# A nanobody against a DUF4325 domain-containing protein

The target is a DUF4325 domain-containing protein from Gammaproteobacteria, or possibly one domain of it: MTKKVVNIDLKKLTGRVFVGRSNGQAARKHFKLDQYSPKENILVFLVPNDTISINSSFFLGLFGRDVQNIGDFKKFFNYVDISKVDERFKEQLQVAVKRSLGSSNYGL

The starting binder is a nanobody, numbered sequentially along its chain: EVQLVESGGGLVQAGDSLRLSCTASGRTSSSDNIAWFRQAPGKEREFVSVIYRFIDEGDYADSVRGRFSISADSAKNTVYLQMNSLKPEDTAVYYCAVEGFNSLLGVSELEAYDHWGQGTQVTVSS

Predicted starting complex, target first:
Amino acid sequence: MTKKVVNIDLKKLTGRVFVGRSNGQAARKHFKLDQYSPKENILVFLVPNDTISINSSFFLGLFGRDVQNIGDFKKFFNYVDISKVDERFKEQLQVAVKRSLGSSNYGL
Amino acid sequence: EVQLVESGGGLVQAGDSLRLSCTASGRTSSSDNIAWFRQAPGKEREFVSVIYRFIDEGDYADSVRGRFSISADSAKNTVYLQMNSLKPEDTAVYYCAVEGFNSLLGVSELEAYDHWGQGTQVTVSS
């Protein structure tokens, strides 16, 4: 079964500073991410090369619901594909997801 | 340092329209959200609208949704609040504010905002 690929492209947004949880949540609504699912879709996350900053709060505001719903690091990144994100940002996003999942586990 | 100046307030009749402006001096990022709040006499300051400049989209308090619209002109560093179908209940001092970068609070919370304008009076007569 072939999943539909959807580009989540920050190039379409104004500015090149992507920070803050509220901004991530606003971007989630803007891209209408709630209509997609891991069973039917792959979301390709695209960050413009001229991006000044992207932080974990923005990323988790945007995709944090999917992180928690999927509950697994590898399965999450199969759904939200960051392979095209510049290496200078990629590790930060991976760490953000690990910490989000670890905080839930350690909160027990 | 950011300074905010509101303008465009006045006395109007119910049903009229009015457009407020908030001009920021100093540097702001497109990721810094700008909001309008209002305070009627004897009441607490309440959320009216916010603009998410990085996506050029607004959100609104339920009491004004459908009547007010918020927009930005990034070249002029200015945010506008278009207020249509004004009611006497809209009478208040209107303030613009810039969200702090490290806020864990929602955009409707007063304490999410670090910088405030001095306000502009809007009076709607019946």

All structures here are computed, so every effect on binding is a prediction rather than a measurement.

## The CDR1 and CDR2 loops

The first candidate makes two swaps in the binder, Ser30Asp and Ile55Phe. Ser30, in CDR1, grazes the target's Gly15, while Ile55, in CDR2, rests against the target's Leu13, Ala26 and His30. Given these swaps, the model expects greatly diminished binding. It cannot place the binder reliably, so there are no new contacts to read. The added charge or the bulkier ring could be responsible, and the starting design remains the baseline.

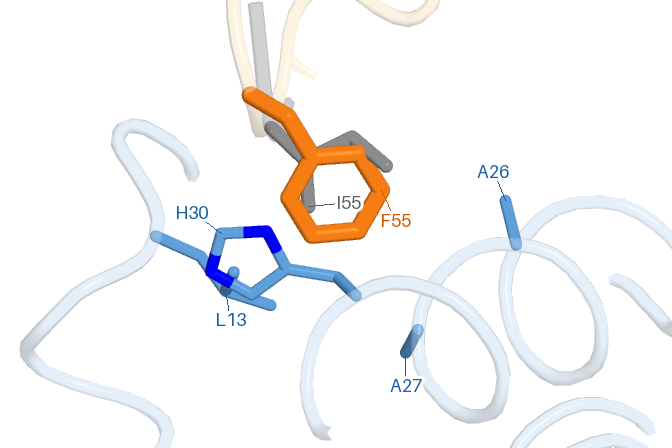
Ile55Phe beside the target's Leu13, Ala26, Ala27 and His30, with the old side chain gray, the new one orange and target residues blue. In every panel, a dashed line is a polar contact in that particular model; the text follows the consensus of the predictions, so the two can differ.

Next come Tyr52Phe and Asp59Glu, both in CDR2. Tyr52 lies against the target's Ala26, and Asp59 has no lasting contact. With these swaps, the complex is predicted to form more readily. Phe52 touches the target's Ser22 as well as Ala26, and Glu59 makes a salt bridge to the target's Lys29. Glutamate's extra methylene probably supplies the reach, although either swap could account for the gain. Both enter the baseline.

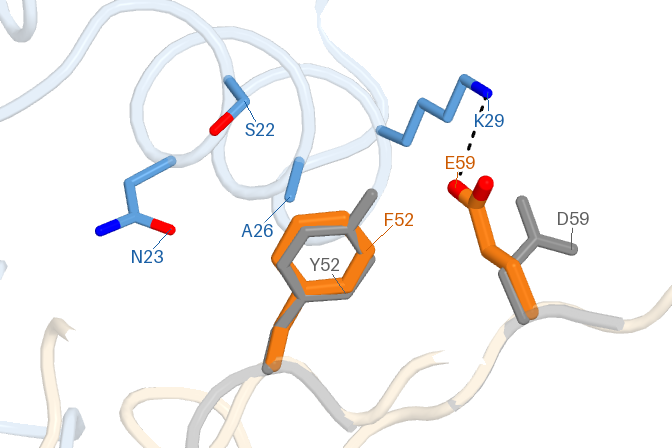
Tyr52Phe and Asp59Glu with the target's Ser22, Asn23, Ala26 and Lys29.

Phe54Tyr is now paired with Ile55Phe. Phe54 sits in a pocket formed by the target's Leu13, Asn23, Ala27 and Phe58, and its backbone hydrogen-bonds to that of the target's Thr14. Ile55 occupies the neighboring Leu13, Ala26 and His30 patch. In a word, the prediction is worse. Tyr54 adds hydrogen bonds to the target backbone at Val17 and Val19 and exchanges Ala27 for Phe18, while Phe55 picks up Ala27. These contacts do not explain the loss, though burying a hydroxyl or crowding in another ring may carry a cost.

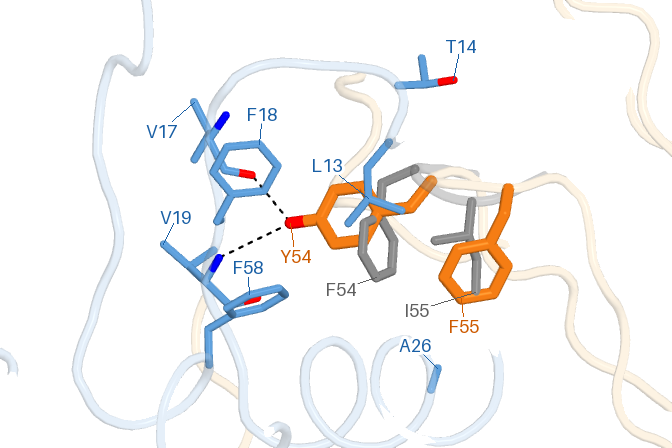
Phe54Tyr and Ile55Phe with the target's Leu13, Thr14, Val17, Phe18, Val19, Ala26 and Phe58.

Back in CDR1, a candidate combines Ser31Arg and Asn33Gln. Ser31 hydrogen-bonds through its backbone to the target's Asn23, and Asn33 bonds to the target's Ser22 and Asn23. In this variant, the binder's predicted hold is much weaker, and no dependable arrangement emerges. Both replacements are longer, which may disrupt polar contacts made at close range.

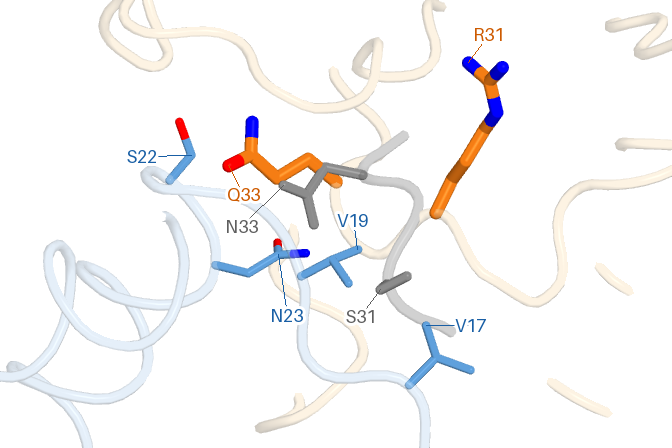
Ser31Arg and Asn33Gln with the target's Val17, Val19, Ser22 and Asn23.

## The edges of the interface and the pocket

Phe101Tyr and Leu104Asp alter CDR3. Phe101 has no persistent partner, and Leu104 only brushes the target's Arg21. With both introduced, the computed verdict is improvement. Tyr101 still lacks a regular contact, and Asp104 lightly touches the target's Arg21 and Ser57. A carboxylate plausibly suits the neighborhood of an arginine, but such faint contacts leave the cause uncertain. Both swaps are carried forward.

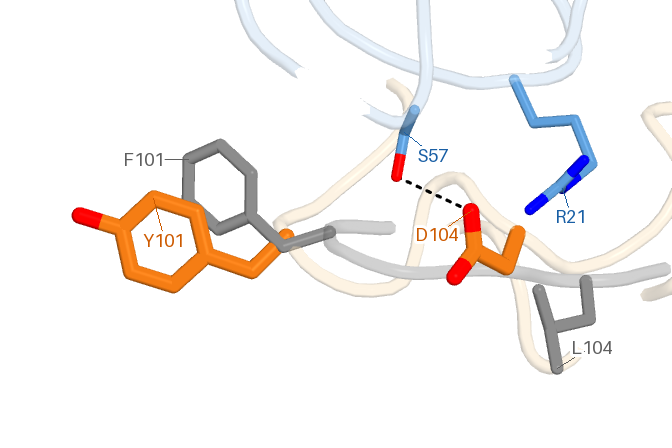
Leu104Asp and Phe101Tyr with the target's Arg21 and Ser57.

The following candidate carries Ser29Arg and Phe54Asp. Ser29 skims the target's Val17, while Phe54 fills the pocket between the target's Leu13 and Phe58. Given this pair, the model expects sharply diminished binding and finds no convincing placement. Aspartate is the likelier culprit, since it would give up nonpolar surface and bury a charge, but Arg29 is not tested separately.

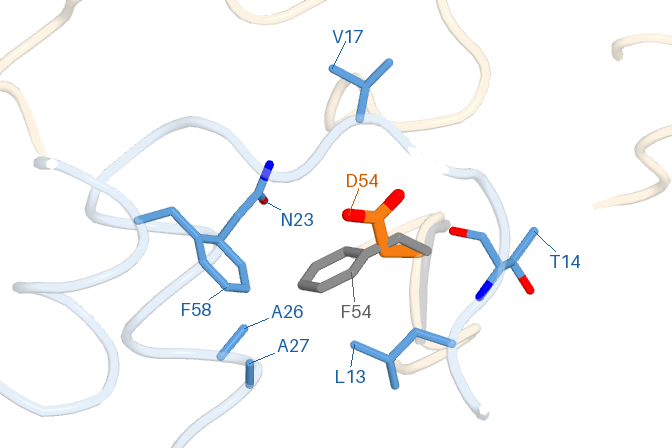
Phe54Asp, laid onto the earlier design's pose, with the target's Leu13, Thr14, Val17, Asn23, Ala26, Ala27 and Phe58.

Ser29Gly and Ser31Ile change the serines that graze the target's Val17 and bond to its Asn23, respectively. With these swaps, the modeled complex forms less readily. Gly29 makes no consistent contact, and Ile31 merely brushes Val17, without the Asn23 bond. The binder's Ser30 also loses a hydrogen bond to the target's Thr14. A branched side chain may displace the loop, or glycine may loosen it.

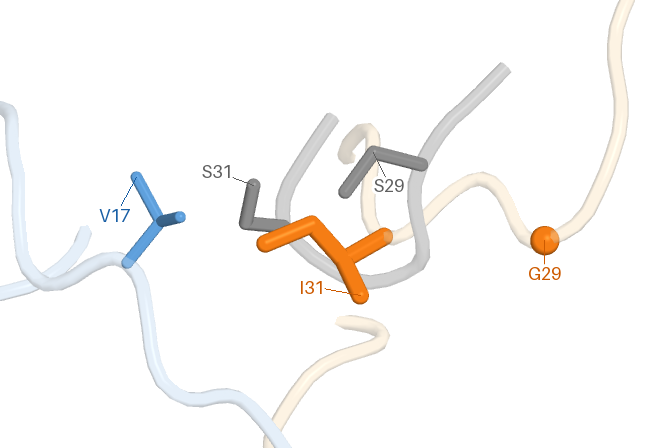
Ser31Ile and Ser29Gly near the target's Val17, with the old binder laid onto the new pose.

Phe52Trp and Glu59Asp revisit CDR2, where Phe52 covers the target's Ser22 and Ala26, and Glu59 pairs with the target's Lys29. Summed up briefly, the prediction is far worse, with no trustworthy model of the complex. The starting design accommodates Asp59, so suspicion falls mainly on tryptophan, which may be too large to lie against this helix.

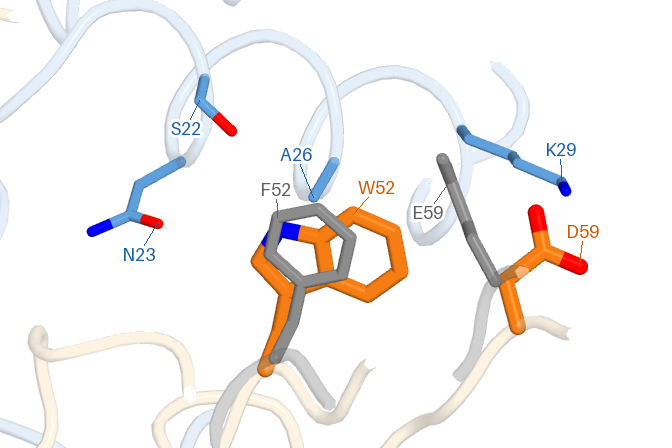
Phe52Trp and Glu59Asp with the target's Ser22, Asn23, Ala26 and Lys29.

Another candidate joins Ser31Trp to Phe54His, replacing the serine bonded to the target's Asn23 and the ring in the pocket. Here the binder's hold is expected to be much weaker. Trp31 leans on the target's Gly15 and Val17 but drops the Asn23 bond. His54 finds hydrogen bonds to the target backbone, yet no longer reaches the target's Ala27 or Phe58, and the binder's Ile55 leaves the target's Leu13. The new polar contacts probably cannot repay the lost hydrophobic ones.

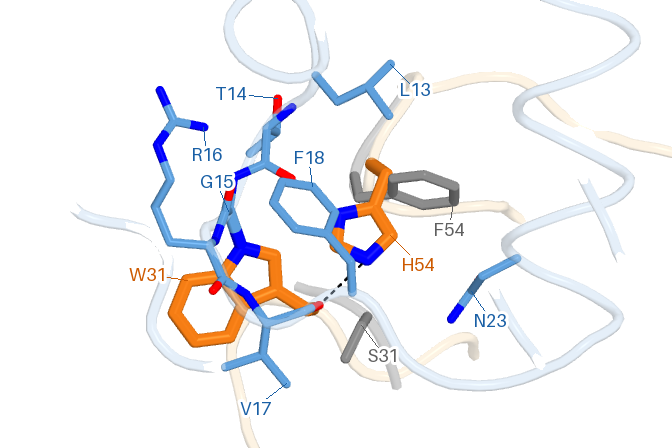
Phe54His and Ser31Trp with the target's Leu13, Thr14, Gly15, Arg16, Val17, Phe18 and Asn23.

## The helix at Ser22 and the loop at Thr14

Glu99Lys, made alone, reverses the charge of a CDR3 residue that hydrogen-bonds to the target's Ser22. The predicted verdict is a large improvement. Lys99 keeps that bond, and the visible changes lie elsewhere. The binder's Arg53 and Phe54 gain backbone hydrogen bonds to the target's Thr14, and Phe54 gains one to Gly15, while the binder's Ser30 releases Thr14 and Ile55 leaves the target's His30. Lysine may let CDR2 seat better, though the contacts do not show how. This becomes the baseline, in which the binder's Tyr101 and Asp104 also engage the target.

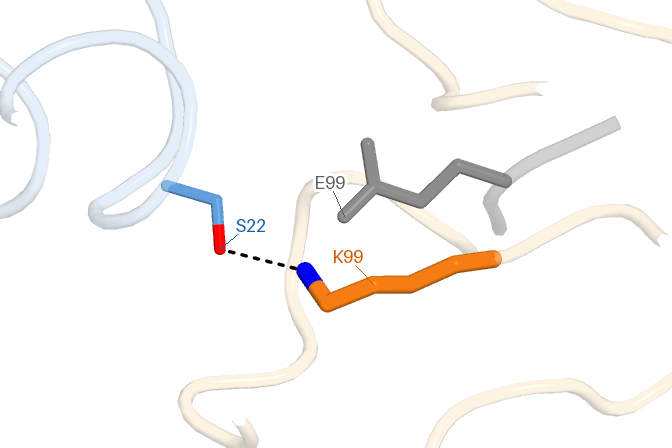
Glu99Lys beside the target's Ser22.

Phe54Trp is also a lone swap. Phe54 now contacts the target's Leu13, Phe18, Asn23, Ala27 and Phe58, with backbone bonds to Thr14 and Gly15. Given tryptophan, the model expects greatly diminished binding. Trp54 touches the same pocket residues and adds a hydrogen bond to Asn23, but its backbone-to-backbone pairing disappears, as does the bond from the binder's Arg53 to Thr14. The larger ring probably fits only by shifting the loop.

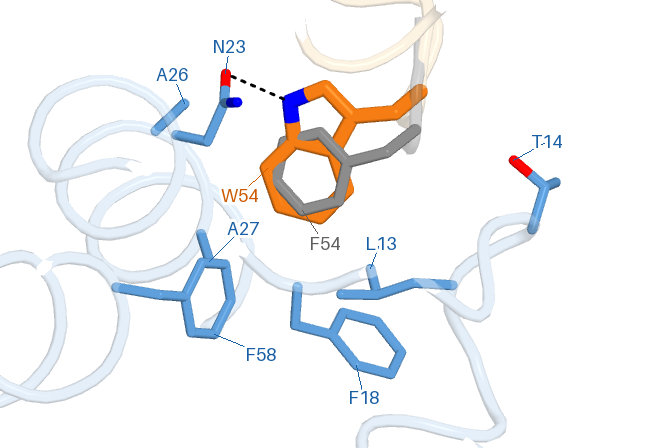
Phe54Trp with the target's Leu13, Thr14, Phe18, Asn23, Ala26, Ala27 and Phe58.

Phe54Met comes with Asp104Pro, which removes an aspartate now salt-bridged to the target's Arg21. With both swaps, the complex is predicted to form about as readily. Met54 retains the pocket contacts except Ala27 and still pairs with the target's Thr14 backbone, whereas Pro104 has no stable partner. Flexible, nonpolar methionine seems a workable substitute and the salt bridge seems dispensable, although opposing effects could be canceling. The baseline stays.

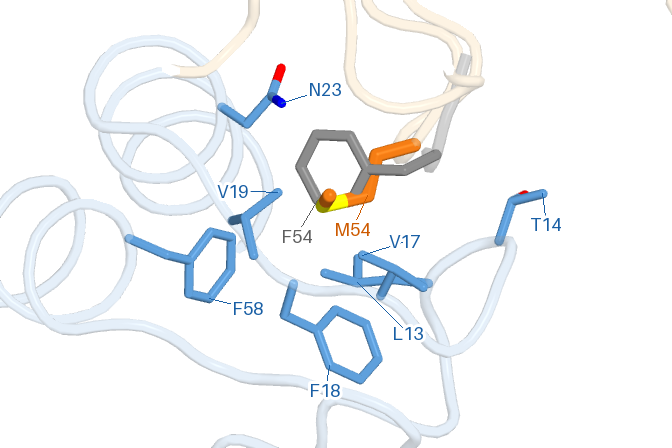
Phe54Met with the target's Leu13, Thr14, Val17, Phe18, Val19, Asn23 and Phe58.

## Charges around Arg21 and His30

Ser103Asp changes a CDR3 residue in glancing contact with the target's Ser22. In a word, the prediction is neutral. Asp103 lies against the target's Arg21 and hydrogen-bonds to it and to Ser57, but the binder's Arg53 and Phe54 lose their recently gained backbone bonds. Gains in one loop may be offset in another, and the swap is not kept.

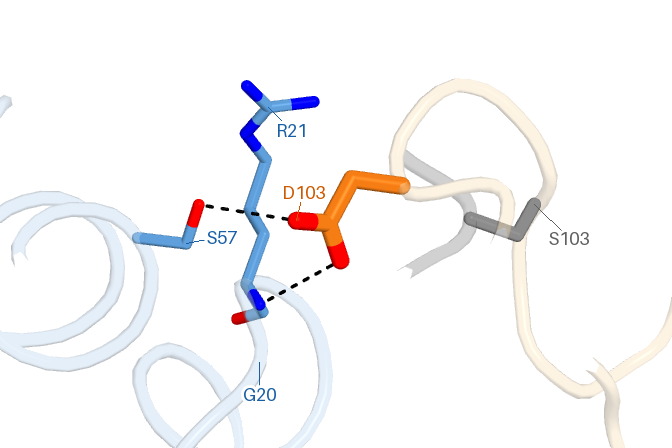
Ser103Asp with the target's Gly20, Arg21 and Ser57.

Asp104Glu and Leu105Asp follow. Asp104 pairs with the target's Arg21, and Leu105 bonds through its backbone to the target's Ser22. In this variant, the binder's modeled hold is essentially unchanged. Glu104 preserves the salt bridge and adds a hydrogen bond to the target's Ser57, while Asp105 keeps the backbone bond. That bond needs no particular side chain, which may explain the tolerance. Neither swap is retained.

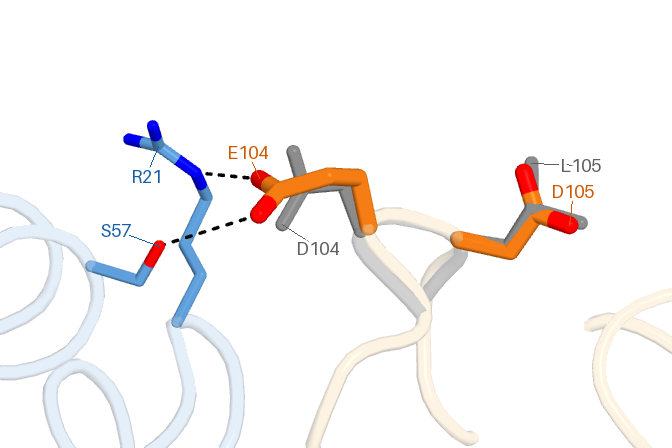
Asp104Glu and Leu105Asp with the target's Arg21 and Ser57.

Glu57His and Ser103Lys affect different loops. Glu57, in CDR2, rests on the target's His30 and hydrogen-bonds to it, while Ser103 grazes the target's Ser22. If both are introduced, the computed verdict is severe impairment. His57 only skims the target's Ala26, Lys103 finds no partner, and the binder's Phe54 slips off the target's Ala27. Losing the His30 contact and bringing a positive charge near the target's Arg21 are both plausible causes.

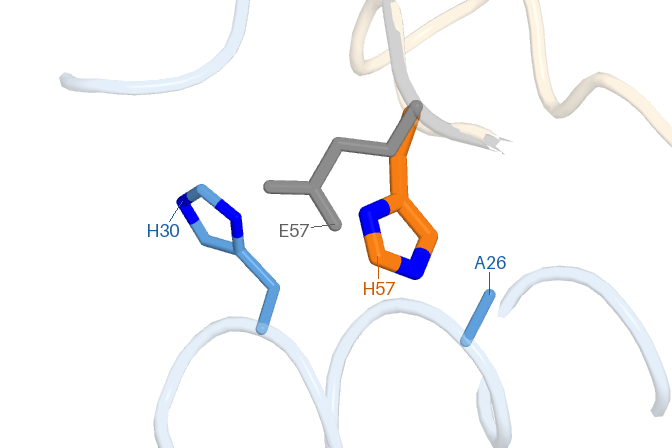
Glu57His with the target's Ala26 and His30.

## Side-chain fit in CDR3 and beside the pocket

Tyr101Leu removes a ring that lies across the target's Val19 and Gly20. Given this swap alone, the model expects diminished binding. Leu101 keeps Val19 but misses Gly20, and the binder's Arg53 and Phe54 again shed backbone bonds. Glycine leaves the target's main chain exposed, and a broad, flat ring probably covers it better than a branched side chain can.

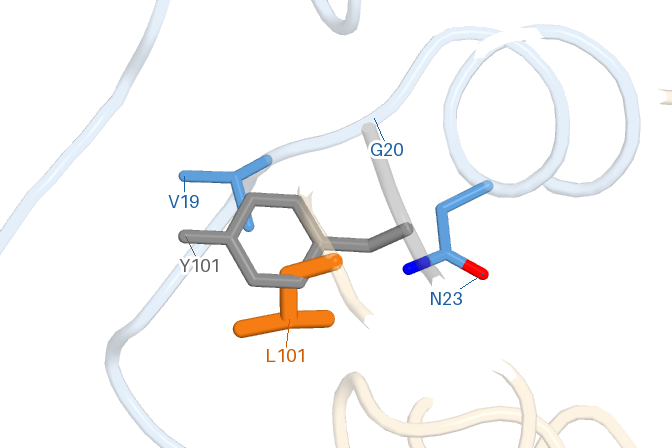
Tyr101Leu with the target's Val19, Gly20 and Asn23.

Ile55Val and Tyr101His shrink two binder residues, which contact the target's Leu13 and Ala26 and its Val19 and Gly20, respectively. With these swaps, the complex is predicted to form less readily. Val55 keeps Leu13 but trades Ala26 for the target's His30, and His101 reaches only Val19. The missing Gly20 contact echoes the leucine result, though valine may share the blame.

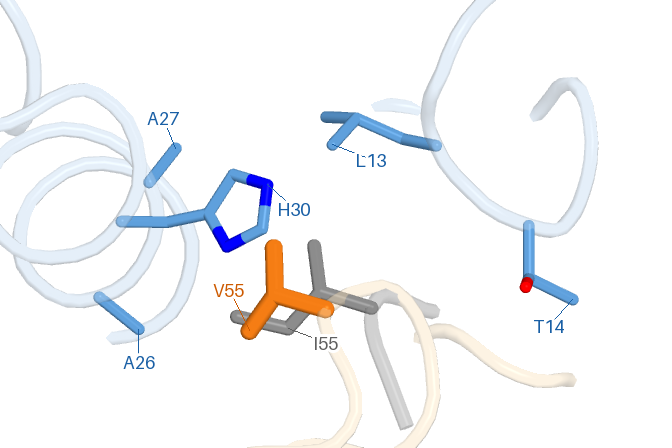
Ile55Val with the target's Leu13, Thr14, Ala26, Ala27 and His30.

Ser103Arg and Asp104Leu replace the residues that brush the target's Ser22 and pair with its Arg21. In brief, the prediction is far worse. Neither new side chain keeps in touch with the target, and CDR2 loses backbone bonds. Because the proline variant gives up the same salt bridge without a net penalty, repulsion between the binder's Arg103 and the target's Arg21 is a reasonable suspect.

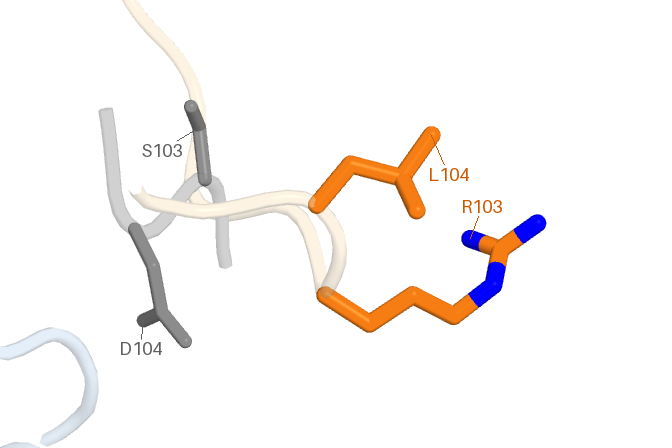
Asp104Leu and Ser103Arg, with the old binder laid onto the new pose and no target residue close enough to draw.

Ser31Ala is combined with Ile55Leu. Ser31 bonds through its backbone to the target's Asn23, and Ile55 contacts the target's Leu13 and Ala26. In this variant, the binder's predicted hold is stronger. Ala31 preserves the backbone bond, while Leu55 extends to the target's Ala27 and His30. Phenylalanine reaches these residues too, so any benefit from leucine probably lies in covering them without a ring's bulk. Alanine may also contribute, and both swaps are kept.

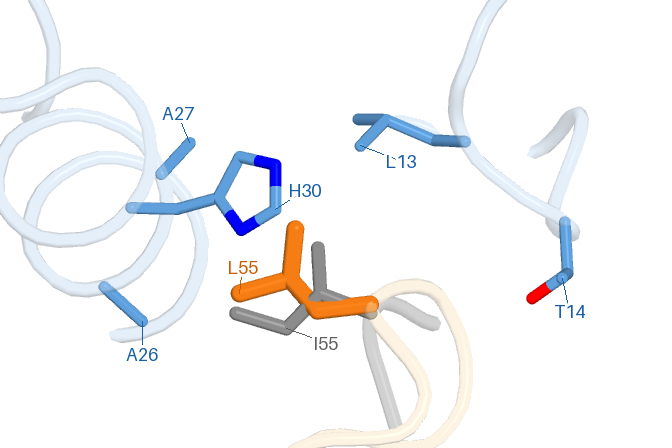
Ile55Leu with the target's Leu13, Thr14, Ala26, Ala27 and His30.

## What this target wants from a binder

That last candidate is the best overall, with a confidently modeled interface and predicted binding far better than the start. It carries Ser31Ala, Tyr52Phe, Ile55Leu, Asp59Glu, Glu99Lys, Phe101Tyr and Leu104Asp.

Its sequence is: EVQLVESGGGLVQAGDSLRLSCTASGRTSSADNIAWFRQAPGKEREFVSVIFRFLDEGEYADSVRGRFSISADSAKNTVYLQMNSLKPEDTAVYYCAVKGYNSDLGVSELEAYDHWGQGTQVTVSS

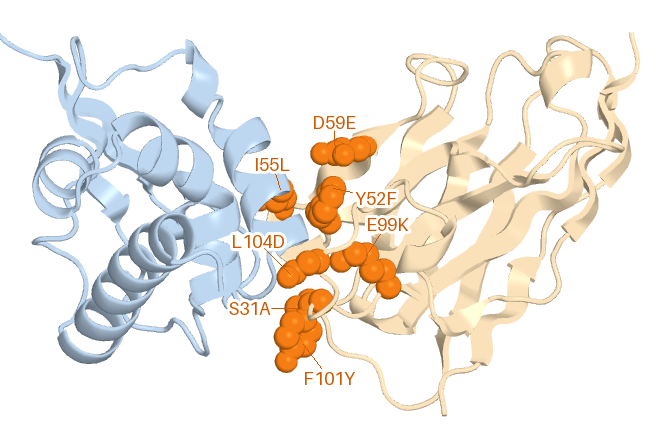
The final complex, with the target pale blue, the binder pale orange and side chains that differ from the start shown as orange spheres.

The predictions favor an interface centered on CDR2. Binder position 54 wants a nonpolar side chain, phenylalanine or perhaps methionine, in the pocket lined by the target's Leu13, Phe18 and Phe58, with its backbone paired to the Thr14 loop. Along the target's helix, the favored binder residues are Phe52, Leu55 and Glu57, the last bonded to the target's His30. Glu59 is less certain, since its salt bridge does not persist in the final model.

In CDR1, the predictions favor a small residue at 31 and asparagine at 33, both bonded to the target's Asn23. In CDR3, they favor Lys99 at the target's Ser22, the clearest single gain, and Tyr101 over the target's Val19 and Gly20. Acidic residues are accepted at binder positions 103 to 105.

The models argue against tryptophan at 54 and smaller side chains at 101. Less firmly, because these swaps come in pairs, they disfavor polar groups at 54, bulk at 31, tryptophan at 52, phenylalanine at 55 and positive charge at 103. Throughout, extra hydrogen bonds are a poor guide to predicted binding unless the rest of the interface stays seated.